# Side-chain requirements of a nanobody against a Bacillota N-acetyltransferase

A surface that mixes exposed backbone with hydrophobic side chains poses a double problem: a binder must cover the nonpolar patches while replacing the hydrogen bonds that nearby polar groups make with water. The site on this N-acetyltransferase from Bacillota is of that kind, with a strand lying beside a helix that carries both aliphatic and charged residues. All structures here are predicted, and every binding outcome is computed from them rather than measured.

Target sequence: MRELYGNERFEERIAKLVKNVSISLIARNDDGLIVGVLFGLTDFCYWLYITDLGVDRDYERQGIATKLMKTAHELAGGEKNIAVYLIANENAEAFYEKLGMVKSNDVMQYNHIEWTGWTVK

Starting nanobody: EVQLVESGGGLVQPGGSLTLSCAASGSISSLLATAWYRQAPGKKRELVAGILSDGKTFYMDSVKGRFTISRDNAKNSVYLQMNSLRAEDTAVYYCAAYQLGGSGFDRYWGQGTLVTVSS

In silico complex, binder last:
């Protein structure tokens, strides 16, 4: 979270995102510090799009991202009812494949946004 | 490991109200989410309402406007206020907690509390 939210303009966009997403999960350690986050959009019927998934570098490899994804999936309506989609950066593809996700060739995008280092990939 | 104890179930007439309570043994502020599920006779357990770590709530369509989930961090409890109850709301209601947790469980259940809506 620290690395993703260090700018005033970025903070305003994140506040709007949190207000408007369907699923927002915040993982905290025993001291109350945020160690992971997941945000997602769902119709609670067919689709869950994960807009953001991040885990603190010091807490990686503890299954946090897996638990966040599984929790979001269940709260949206469960594996039998809900398809999960996301856009993975290249560095994260192996992680999602390990969770059982597959790349899809039939997703269309229209993206003319001038992406900055503040935009979550 | 969190333990959950539900209470507040009982027999109520159609149109009546009940408040279910779920007391947690661990801090609910550290949970990913808390939710109420229900299981009617002969049916699968289904999600009724949830409250997320940031306080956002969501409901199944059939209970929207009638049920309200809330939490009280000071009392370490989650509530389900049920109004305008109908016969189809008859079920055993379970509180669920979603924990980051390291024991291999990512979801904990209470024992359940029975709600019967009947004339």
């Amino acid at each position: 979270m620290r690395e993703l939210y260090g700018n005033e303009r970025f903070e305003e966009r994140i506040a709007k995102l949190v207000k408007n997403v369907s699923i927002s999960l915040i993982a905290r350690n025993d001291d109350g510090l945020i160690v992971g986050v997941l945000f997602g959009l769902t119709d609670f019927c067919y689709w869950l799009y994960i807009t953001d998934l991040g885990v603190d570098r010091d807490y990686e490899r503890q299954g946090i991202a897996t638990k966040l994804m599984k929790t979001a999936h269940e709260l949206a309506g469960g594996e039998k009812n809900i398809a999960v989609y996301l856009i993975a950066n290249e560095n994260a593809e192996a992680f999602y494949e390990k969770l059982g996700m597959v790349k899809s060739n039939d997703v269309m995008q229209y993206n003319h946004i001038e992406w900055t280092g503040w935009t979550v990939k | 490991e969190v333990q959950l104890v539900e209470s507040g179930g009982g027999l109520v007439q159609p149109g009546g109200s009940l408040t279910l309570s779920c007391a947690a043994s661990g801090s609910i502020s550290s949970l990913l989410a808390t939710a109420w599920y229900r299981q009617a006779p002969g049916k699968k357990r289904e999600l009724v309402a949830g409250i997320l770590s940031d306080g956002k709530t969501f409901y199944m369509d059939s209970v929207k406007g009638r049920f309200t989930i809330s939490r009280d961090n000071a009392k370490n409890s989650v509530y389900l206020q049920m109004n305008s109850l109908r016969a189809e709301d008859t079920a055993v209601y379970y509180c669920a907690a979603y924990q980051l947790g390291g024991s291999g469980f990512d979801r904990y259940w209470g024992q359940g509390t029975l709600v019967t809506v009947s004339s």

Numbering is sequential along each chain and follows no antibody scheme. Initially, the binder's CDR2 loop lies along the target strand around Ser24 and Ile26, CDR3 meets the helix from Ile64 to Leu75, and Leu32 of CDR1 touches both elements. Each variant is built on and compared with the working design, the best sequence up to that point.

## 1. Phe58Ile and Gln99Pro

The effect of Phe58Ile with Gln99Pro is to boost predicted binding. In CDR2, Ile58 rests against target Phe44 and Leu75, as the phenylalanine did. In CDR3, Pro99 reaches target Lys67, whereas glutamine had no stable partner, and it may also stiffen the loop. Binder Leu52 loses touch with target Ser24. This comparison cannot divide the credit, and both mutations enter the working design.

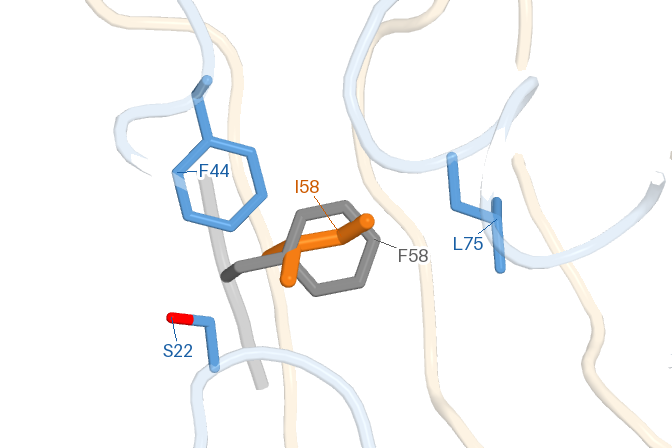
Phe58Ile beside target Ser22, Phe44 and Leu75, with the old side chain gray, the new one orange and target residues blue. The close-ups each come from a single predicted structure, whose polar contacts are dashed; the text counts only contacts that most of the models share.

## 2. Tyr98Leu and Leu100Thr

Introduced into this binder, Tyr98Leu and Leu100Thr are a severe setback for predicted binding. Binder Tyr98 had covered target Thr71, Glu74 and Leu75 and hydrogen-bonded to Glu74, while Leu100 lay against target Ala27 and Ile64. The variant cannot be placed reliably, so its contacts are unknown. Loss of nonpolar surface from CDR3 is a plausible cause, and neither mutation is kept.

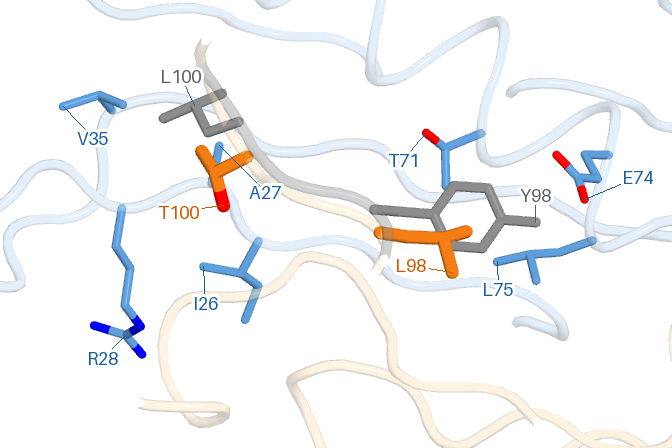
Tyr98Leu and Leu100Thr with target Ala27, Thr71, Glu74 and Leu75.

## 3. Asp54Tyr and Tyr98Lys

In the working design, Asp54Tyr and Tyr98Lys produce a large loss in computed binding. They remove the CDR2 carboxylate that bonds to target Ser24 and exchange the ring on the target helix for a flexible, charged chain. No dependable binding geometry emerges. Either change could be responsible, and both are dropped.

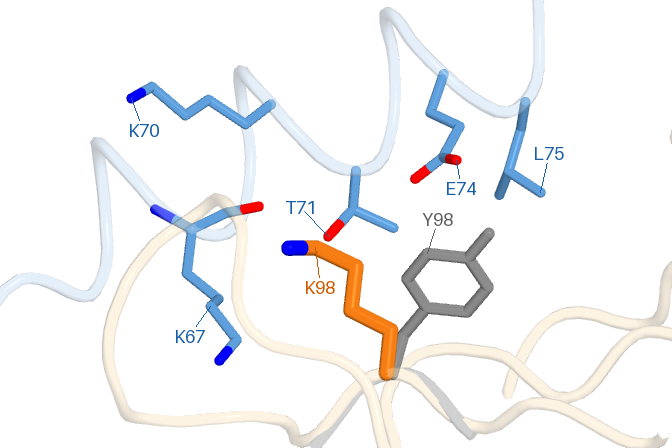
Tyr98Lys, laid onto the earlier design's pose, near target Lys67, Thr71, Glu74 and Leu75.

## 4. Ser30Asp and Leu32Phe

Ser30Asp with Leu32Phe: a much worse binder, by prediction. Binder Ser30 only grazed target Arg28, but Leu32 sat among target Ala27, Lys67, Leu68 and Thr71. A phenyl ring may be too large for that space, although the modelled arrangement is too uncertain to show this or to exclude an effect of the new charge. The working design is unchanged.

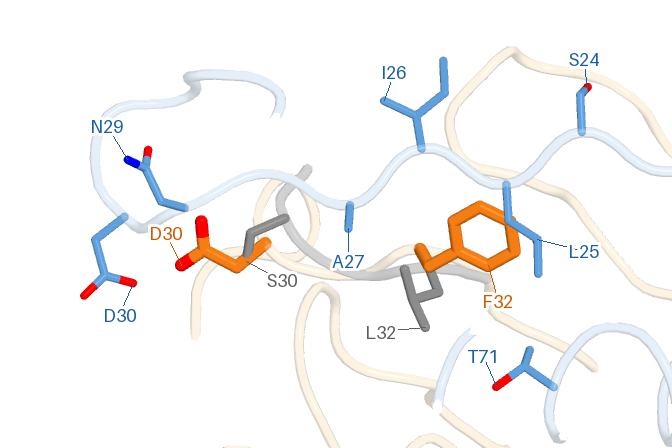
Ser30Asp and Leu32Phe, superimposed on the earlier design's pose, with target Leu25, Ala27, Asp30 and Thr71.

## 5. Leu52Gln and Gly104Ser

What Leu52Gln and Gly104Ser do is strengthen modelled binding. Binder Leu52 touched only target Ile23. Gln52 hydrogen-bonds to the backbone of target Ser22 and Ser24 and fits against Ile23, Ser24, Leu25 and Leu75, while binder Lys56 gains contact with Ser24. An amide, able to donate and accept hydrogen bonds, suits exposed backbone. Binder position 104 has no persistent partner before or after, so glutamine is the likelier contributor, though it is not tested alone. Both mutations are carried forward.

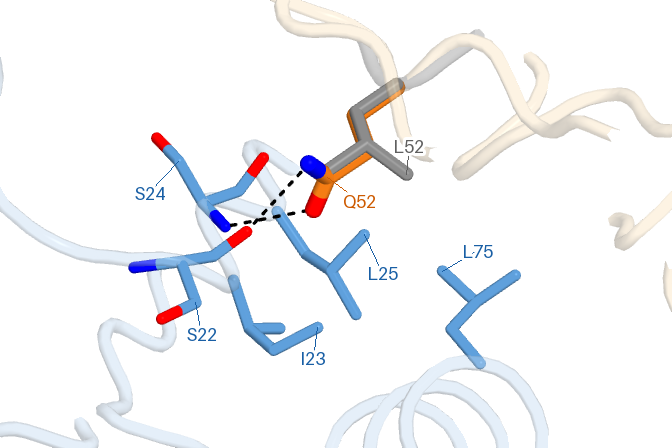
Leu52Gln with target Ser22, Ile23, Ser24, Leu25 and Leu75.

## 6. Gln52Leu and Ser53Asn

In this binder, Gln52Leu and Ser53Asn are a setback for expected binding. Leu52 still lies along target Ile23, Ser24 and Leu25, but its side chain cannot bond to the backbone. Asn53 preserves serine's packing and backbone hydrogen bond at target Ile26, and binder Lys56 trades contact with Ser24 for a bond to the Val21 backbone. The missing glutamine amide is the most probable explanation, and the pair is set aside.

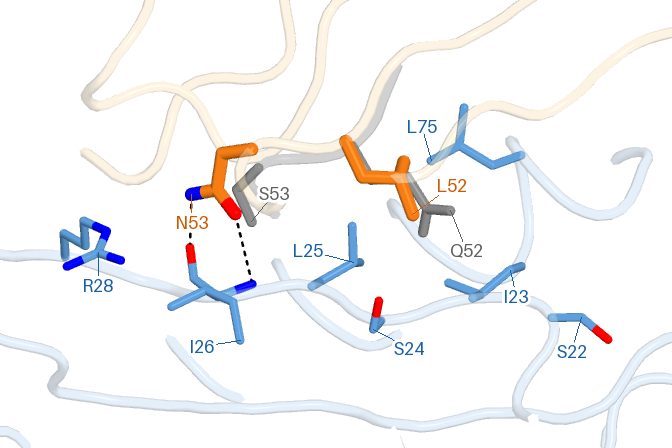
Gln52Leu and Ser53Asn along target Ser22 to Ile26, with Arg28 and Leu75.

## 7. Asp54Phe and Tyr98Gln

Added to the working design, Asp54Phe and Tyr98Gln produce a steep loss in predicted binding. Phenylalanine cannot replace aspartate's hydrogen bond to target Ser24, and glutamine lacks the broad face that tyrosine presents to the target helix. Without a trustworthy model of the complex, these remain chemical inferences. Neither mutation is retained.

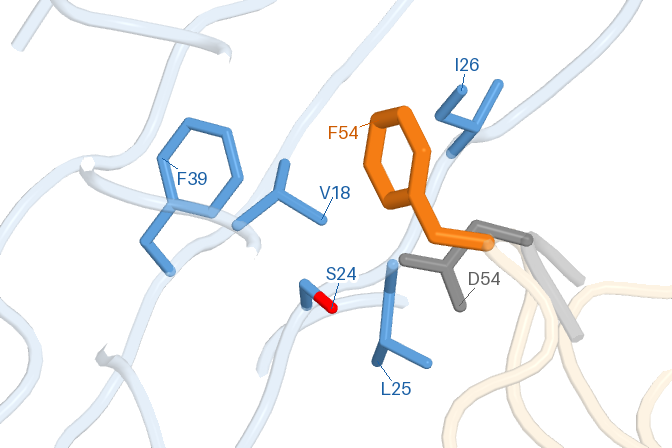
Asp54Phe near target Val18, Ser24, Ile26 and Phe39.

## 8. Gln52Asp

Gln52Asp alone gives a worse predicted binder. Aspartate holds on to target Ser24 but gives up the Ser22 backbone bond and the packing against Ile23, Leu25 and Leu75. Binder Ser53 picks up target Ser24 and Leu25, and binder Ala33 reaches Leu75, while Asp54 and Tyr98 lose their hydrogen bonds to the target. The shorter, charged side chain appears unable to span the strand as glutamine does, and Gln52 stays.

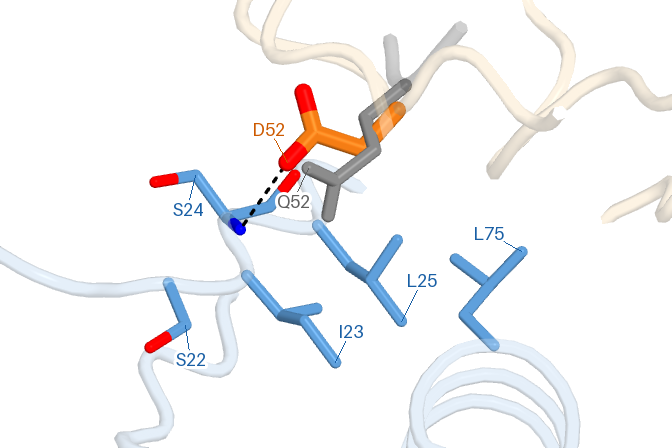
Gln52Asp opposite target Ser22 to Leu25 and Leu75.

## 9. Lys56Tyr

In essence, Lys56Tyr sharply reduces computed binding. This CDR2 lysine bonded to the backbone of target Val18 and leaned on Val21 and Ser24. Tyrosine instead bonds to the Val21 backbone and contacts Ser22 and Ser24. Binder Asp54 gains target Ile26, but Gln52 loses its hold on Ser22 and Ile23, and Tyr98 its bond to Glu74. The ring may disturb its neighbours where a slender lysine fits, and it is not adopted.

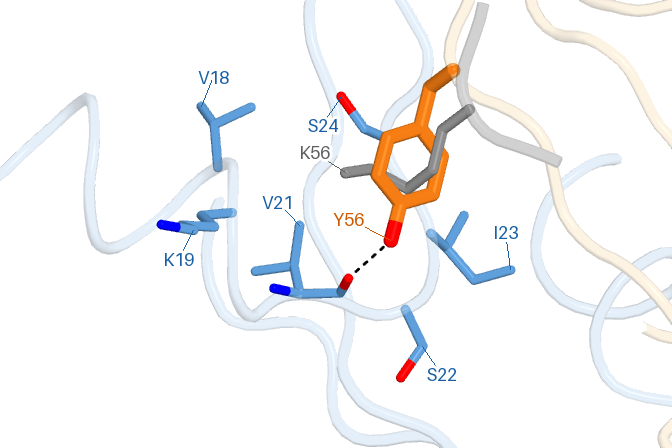
Lys56Tyr with target Val18, Val21, Ser22 and Ser24.

## 10. Gln52Asp and Tyr98Phe

Introduced together, Gln52Asp and Tyr98Phe are a roughly neutral change for predicted binding. Asp52 again contacts only target Ser24. Phe98 keeps target Thr71 and Glu74 but loses Leu75 and the hydrogen bond to Glu74, which now bonds to binder framework Tyr37. Because Gln52Asp alone is unfavorable, phenylalanine seems to compensate in this background, suggesting that the ring matters more than its hydroxyl. The working design remains as it was.

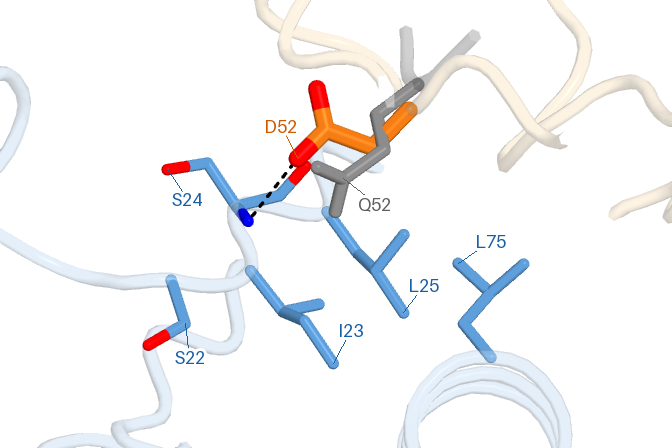
Gln52Asp near target Ser22, Ile23, Ser24, Leu25 and Leu75.

## 11. Tyr98Val and Arg107His

Placed in the working design, Tyr98Val and Arg107His produce a large loss in modelled binding. Valine reaches only Thr71 on the target helix, and histidine replaces arginine's salt bridge to target Glu74 with a hydrogen bond. Binder Tyr37 also bonds to Glu74, evidently without making up the difference. Reduced helix coverage and lost charge pairing may both contribute, and the pair is discarded.

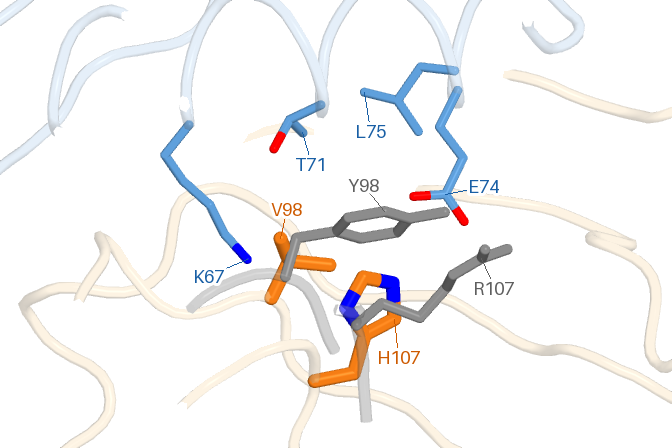
Tyr98Val and Arg107His facing target Lys67, Thr71, Glu74 and Leu75.

## 12. Ser53Val

Ser53Val: a far weaker binder in the prediction. Serine sat against target Ile26 and hydrogen-bonded to its backbone, whereas valine merely brushes Ile26 and Arg28. A backbone hydrogen bond from binder Phe105 to target Lys67 also disappears. Since asparagine preserves the Ile26 bond in variant 6, this position probably needs a polar group able to meet the strand. Ser53 is retained.

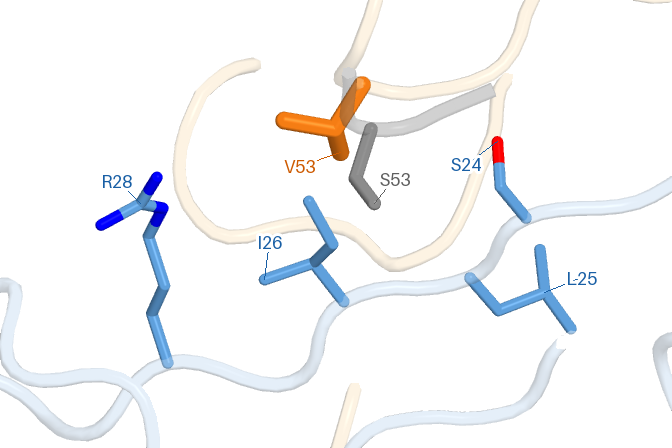
Ser53Val beside target Ser24, Leu25, Ile26 and Arg28.

## 13. Ile58Tyr and Phe105Glu

What Ile58Tyr and Phe105Glu do is greatly reduce expected binding. Tyr58 touches target Phe44 but no longer Leu75. In CDR3, Glu105 keeps the backbone hydrogen bond to target Lys67 but loses phenylalanine's packing against Lys67 and Lys70, and forms no salt bridge with either lysine. Both mutations thus give up packing, which may explain the result, and neither is kept.

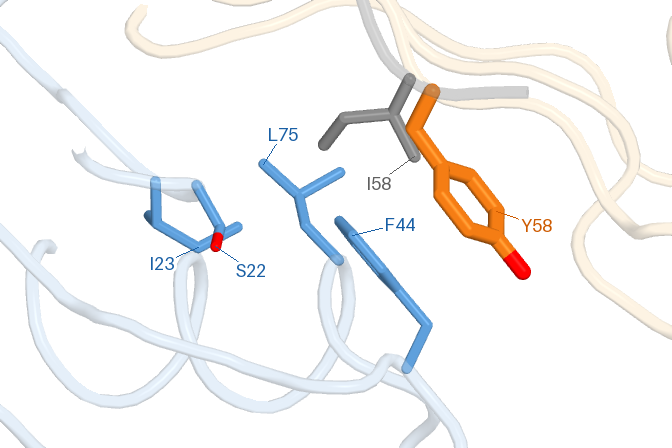
Ile58Tyr with target Ser22, Ile23, Phe44 and Leu75.

## 14. Ile58Phe

Introduced into this binder, Ile58Phe is a setback for computed binding. Both side chains contact target Phe44 and Leu75, but with the ring present, binder Gln52 loses target Leu25 and binder Lys56 loses Ser24. This reversal isolates one mutation of variant 1 and suggests that the smaller aliphatic residue lets the rest of CDR2 settle more closely. Ile58 stays.

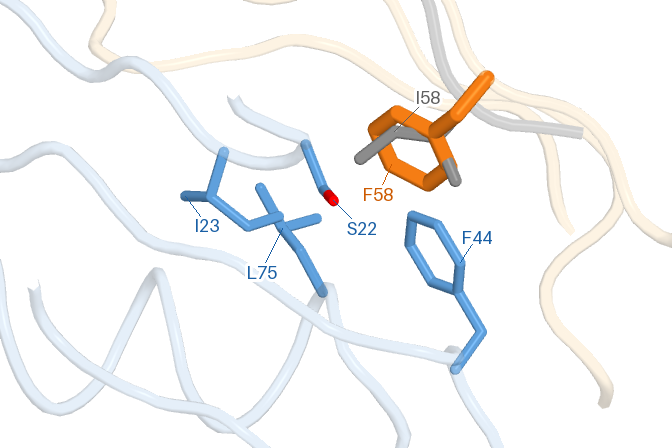
Ile58Phe near target Ser22, Ile23, Phe44 and Leu75.

## 15. Asp54Ser

In the working design, Asp54Ser produces a gain in predicted binding. Serine keeps the hydrogen bond to target Ser24, adds one to its backbone, and nestles against Ser24 and Ile26. Binder Lys56 shifts from target Ser24 to Ser22 and bonds to the Val21 backbone. A small, neutral hydroxyl probably approaches the strand at a lower desolvation cost than a carboxylate. The gain comes even though binder Tyr98 loses its bond to target Glu74, and Ser54 is carried forward.

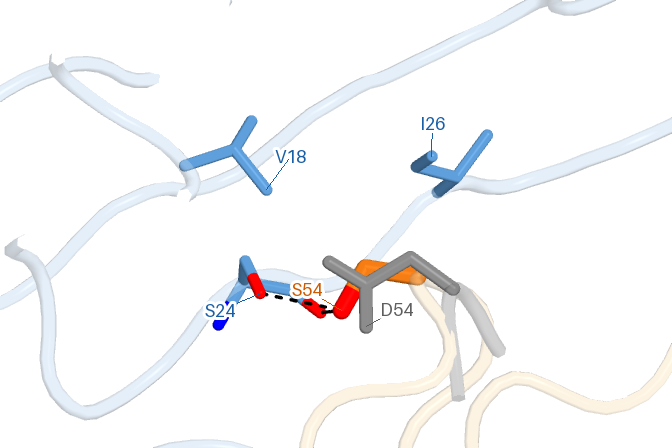
Asp54Ser with target Val18, Ser24 and Ile26.

## 16. Gln52Asp and Gly101Arg

Gln52Asp with Gly101Arg makes a much poorer predicted binder. Asp52 once more retains only target Ser24, and binder Ser54 loses its packing and backbone bond there. Arg101 only skims target Asp30 and Lys67, adding little to glycine's faint contact with Lys67. A weakened hold on the strand would agree with variant 8, though arginine may impose its own cost. Both are dropped.

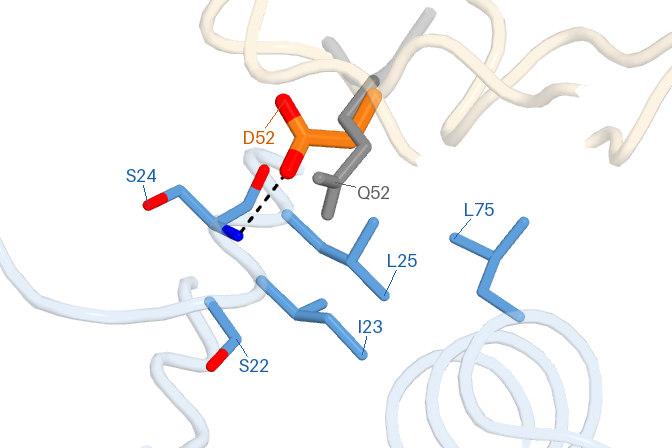
Gln52Asp alongside target Ser22 to Leu25 and Leu75.

## 17. Ser30Met and Leu31Phe

Ser30Met and Leu31Phe essentially leave modelled binding as it was. Met30 lies against target Asn29 and Asp30, where serine hardly reached Arg28. Phe31 has no lasting contact, replacing a leucine that was marginal at target Ile26, and binder Lys56 loses its bond to the Val18 backbone. These CDR1 positions appear peripheral, although opposing effects could cancel. The pair is not taken up.

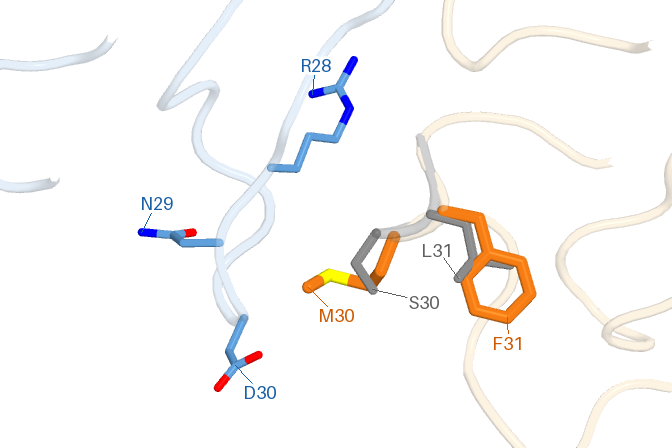
Ser30Met and Leu31Phe near target Arg28, Asn29 and Asp30.

## 18. Leu32Ile

In this binder, Leu32Ile is a step back for predicted binding. Isoleucine keeps target Ala27, Lys67, Leu68 and Thr71 and adds Leu25. Elsewhere, binder Tyr37 gains a bond to target Glu74, and binder Lys56 loses Ser22. The contacts do not readily explain the loss, though branching nearer the backbone may fit less comfortably. Leu32 is kept.

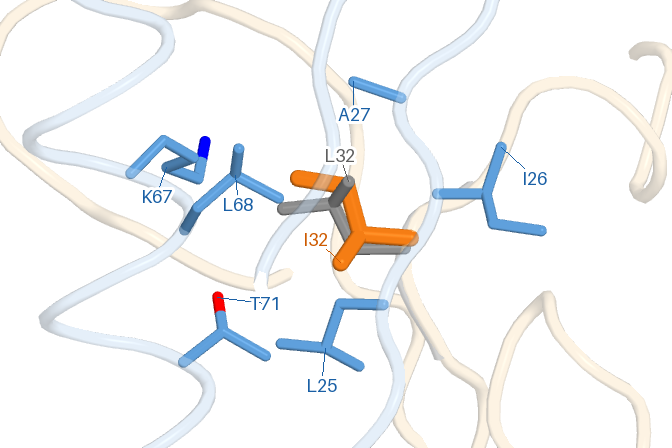
Leu32Ile among target Leu25, Ala27, Lys67, Leu68 and Thr71.

## The final design and the preferences of the site

The best design of the series is variant 15, which carries Leu52Gln, Asp54Ser, Phe58Ile, Gln99Pro and Gly104Ser. It is predicted to bind far better than the starting nanobody, with moderate confidence in the modelled interface.

Final sequence: EVQLVESGGGLVQPGGSLTLSCAASGSISSLLATAWYRQAPGKKRELVAGIQSSGKTIYMDSVKGRFTISRDNAKNSVYLQMNSLRAEDTAVYYCAAYPLGGSSFDRYWGQGTLVTVSS

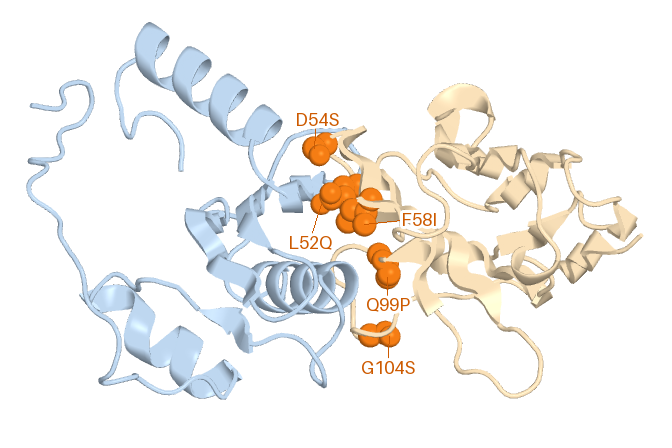
The whole final complex, with the target pale blue, the binder pale orange and side chains that differ from the start as orange spheres.

Along the target strand, the predictions favor neutral, polar CDR2 side chains that hydrogen-bond to backbone: Gln52 for target Ser22 and Ser24, Ser53 for Ile26, and Ser54 for Ser24. Beside them, the long, flexible binder Lys56 reaches the backbone of target Val18, Lys19 and Val21.

On the nonpolar surface, they favor particular shapes: leucine at binder position 32 between strand and helix, isoleucine at 58 against target Phe44 and Leu75, and an aromatic ring at 98 over the helix, where the hydroxyl appears dispensable. Binder Leu100 and Phe105 add packing, and Arg107 pairs with target Glu74. The evidence at 98, 100, 105 and 107 comes from paired mutations and is less certain.

The predictions disfavor aspartate at binder positions 52 and 54, valine at 53, aromatic rings at 56 and 58, and even the conservative isoleucine at 32. Every variant lacking a ring at 98 is also predicted to bind far more weakly.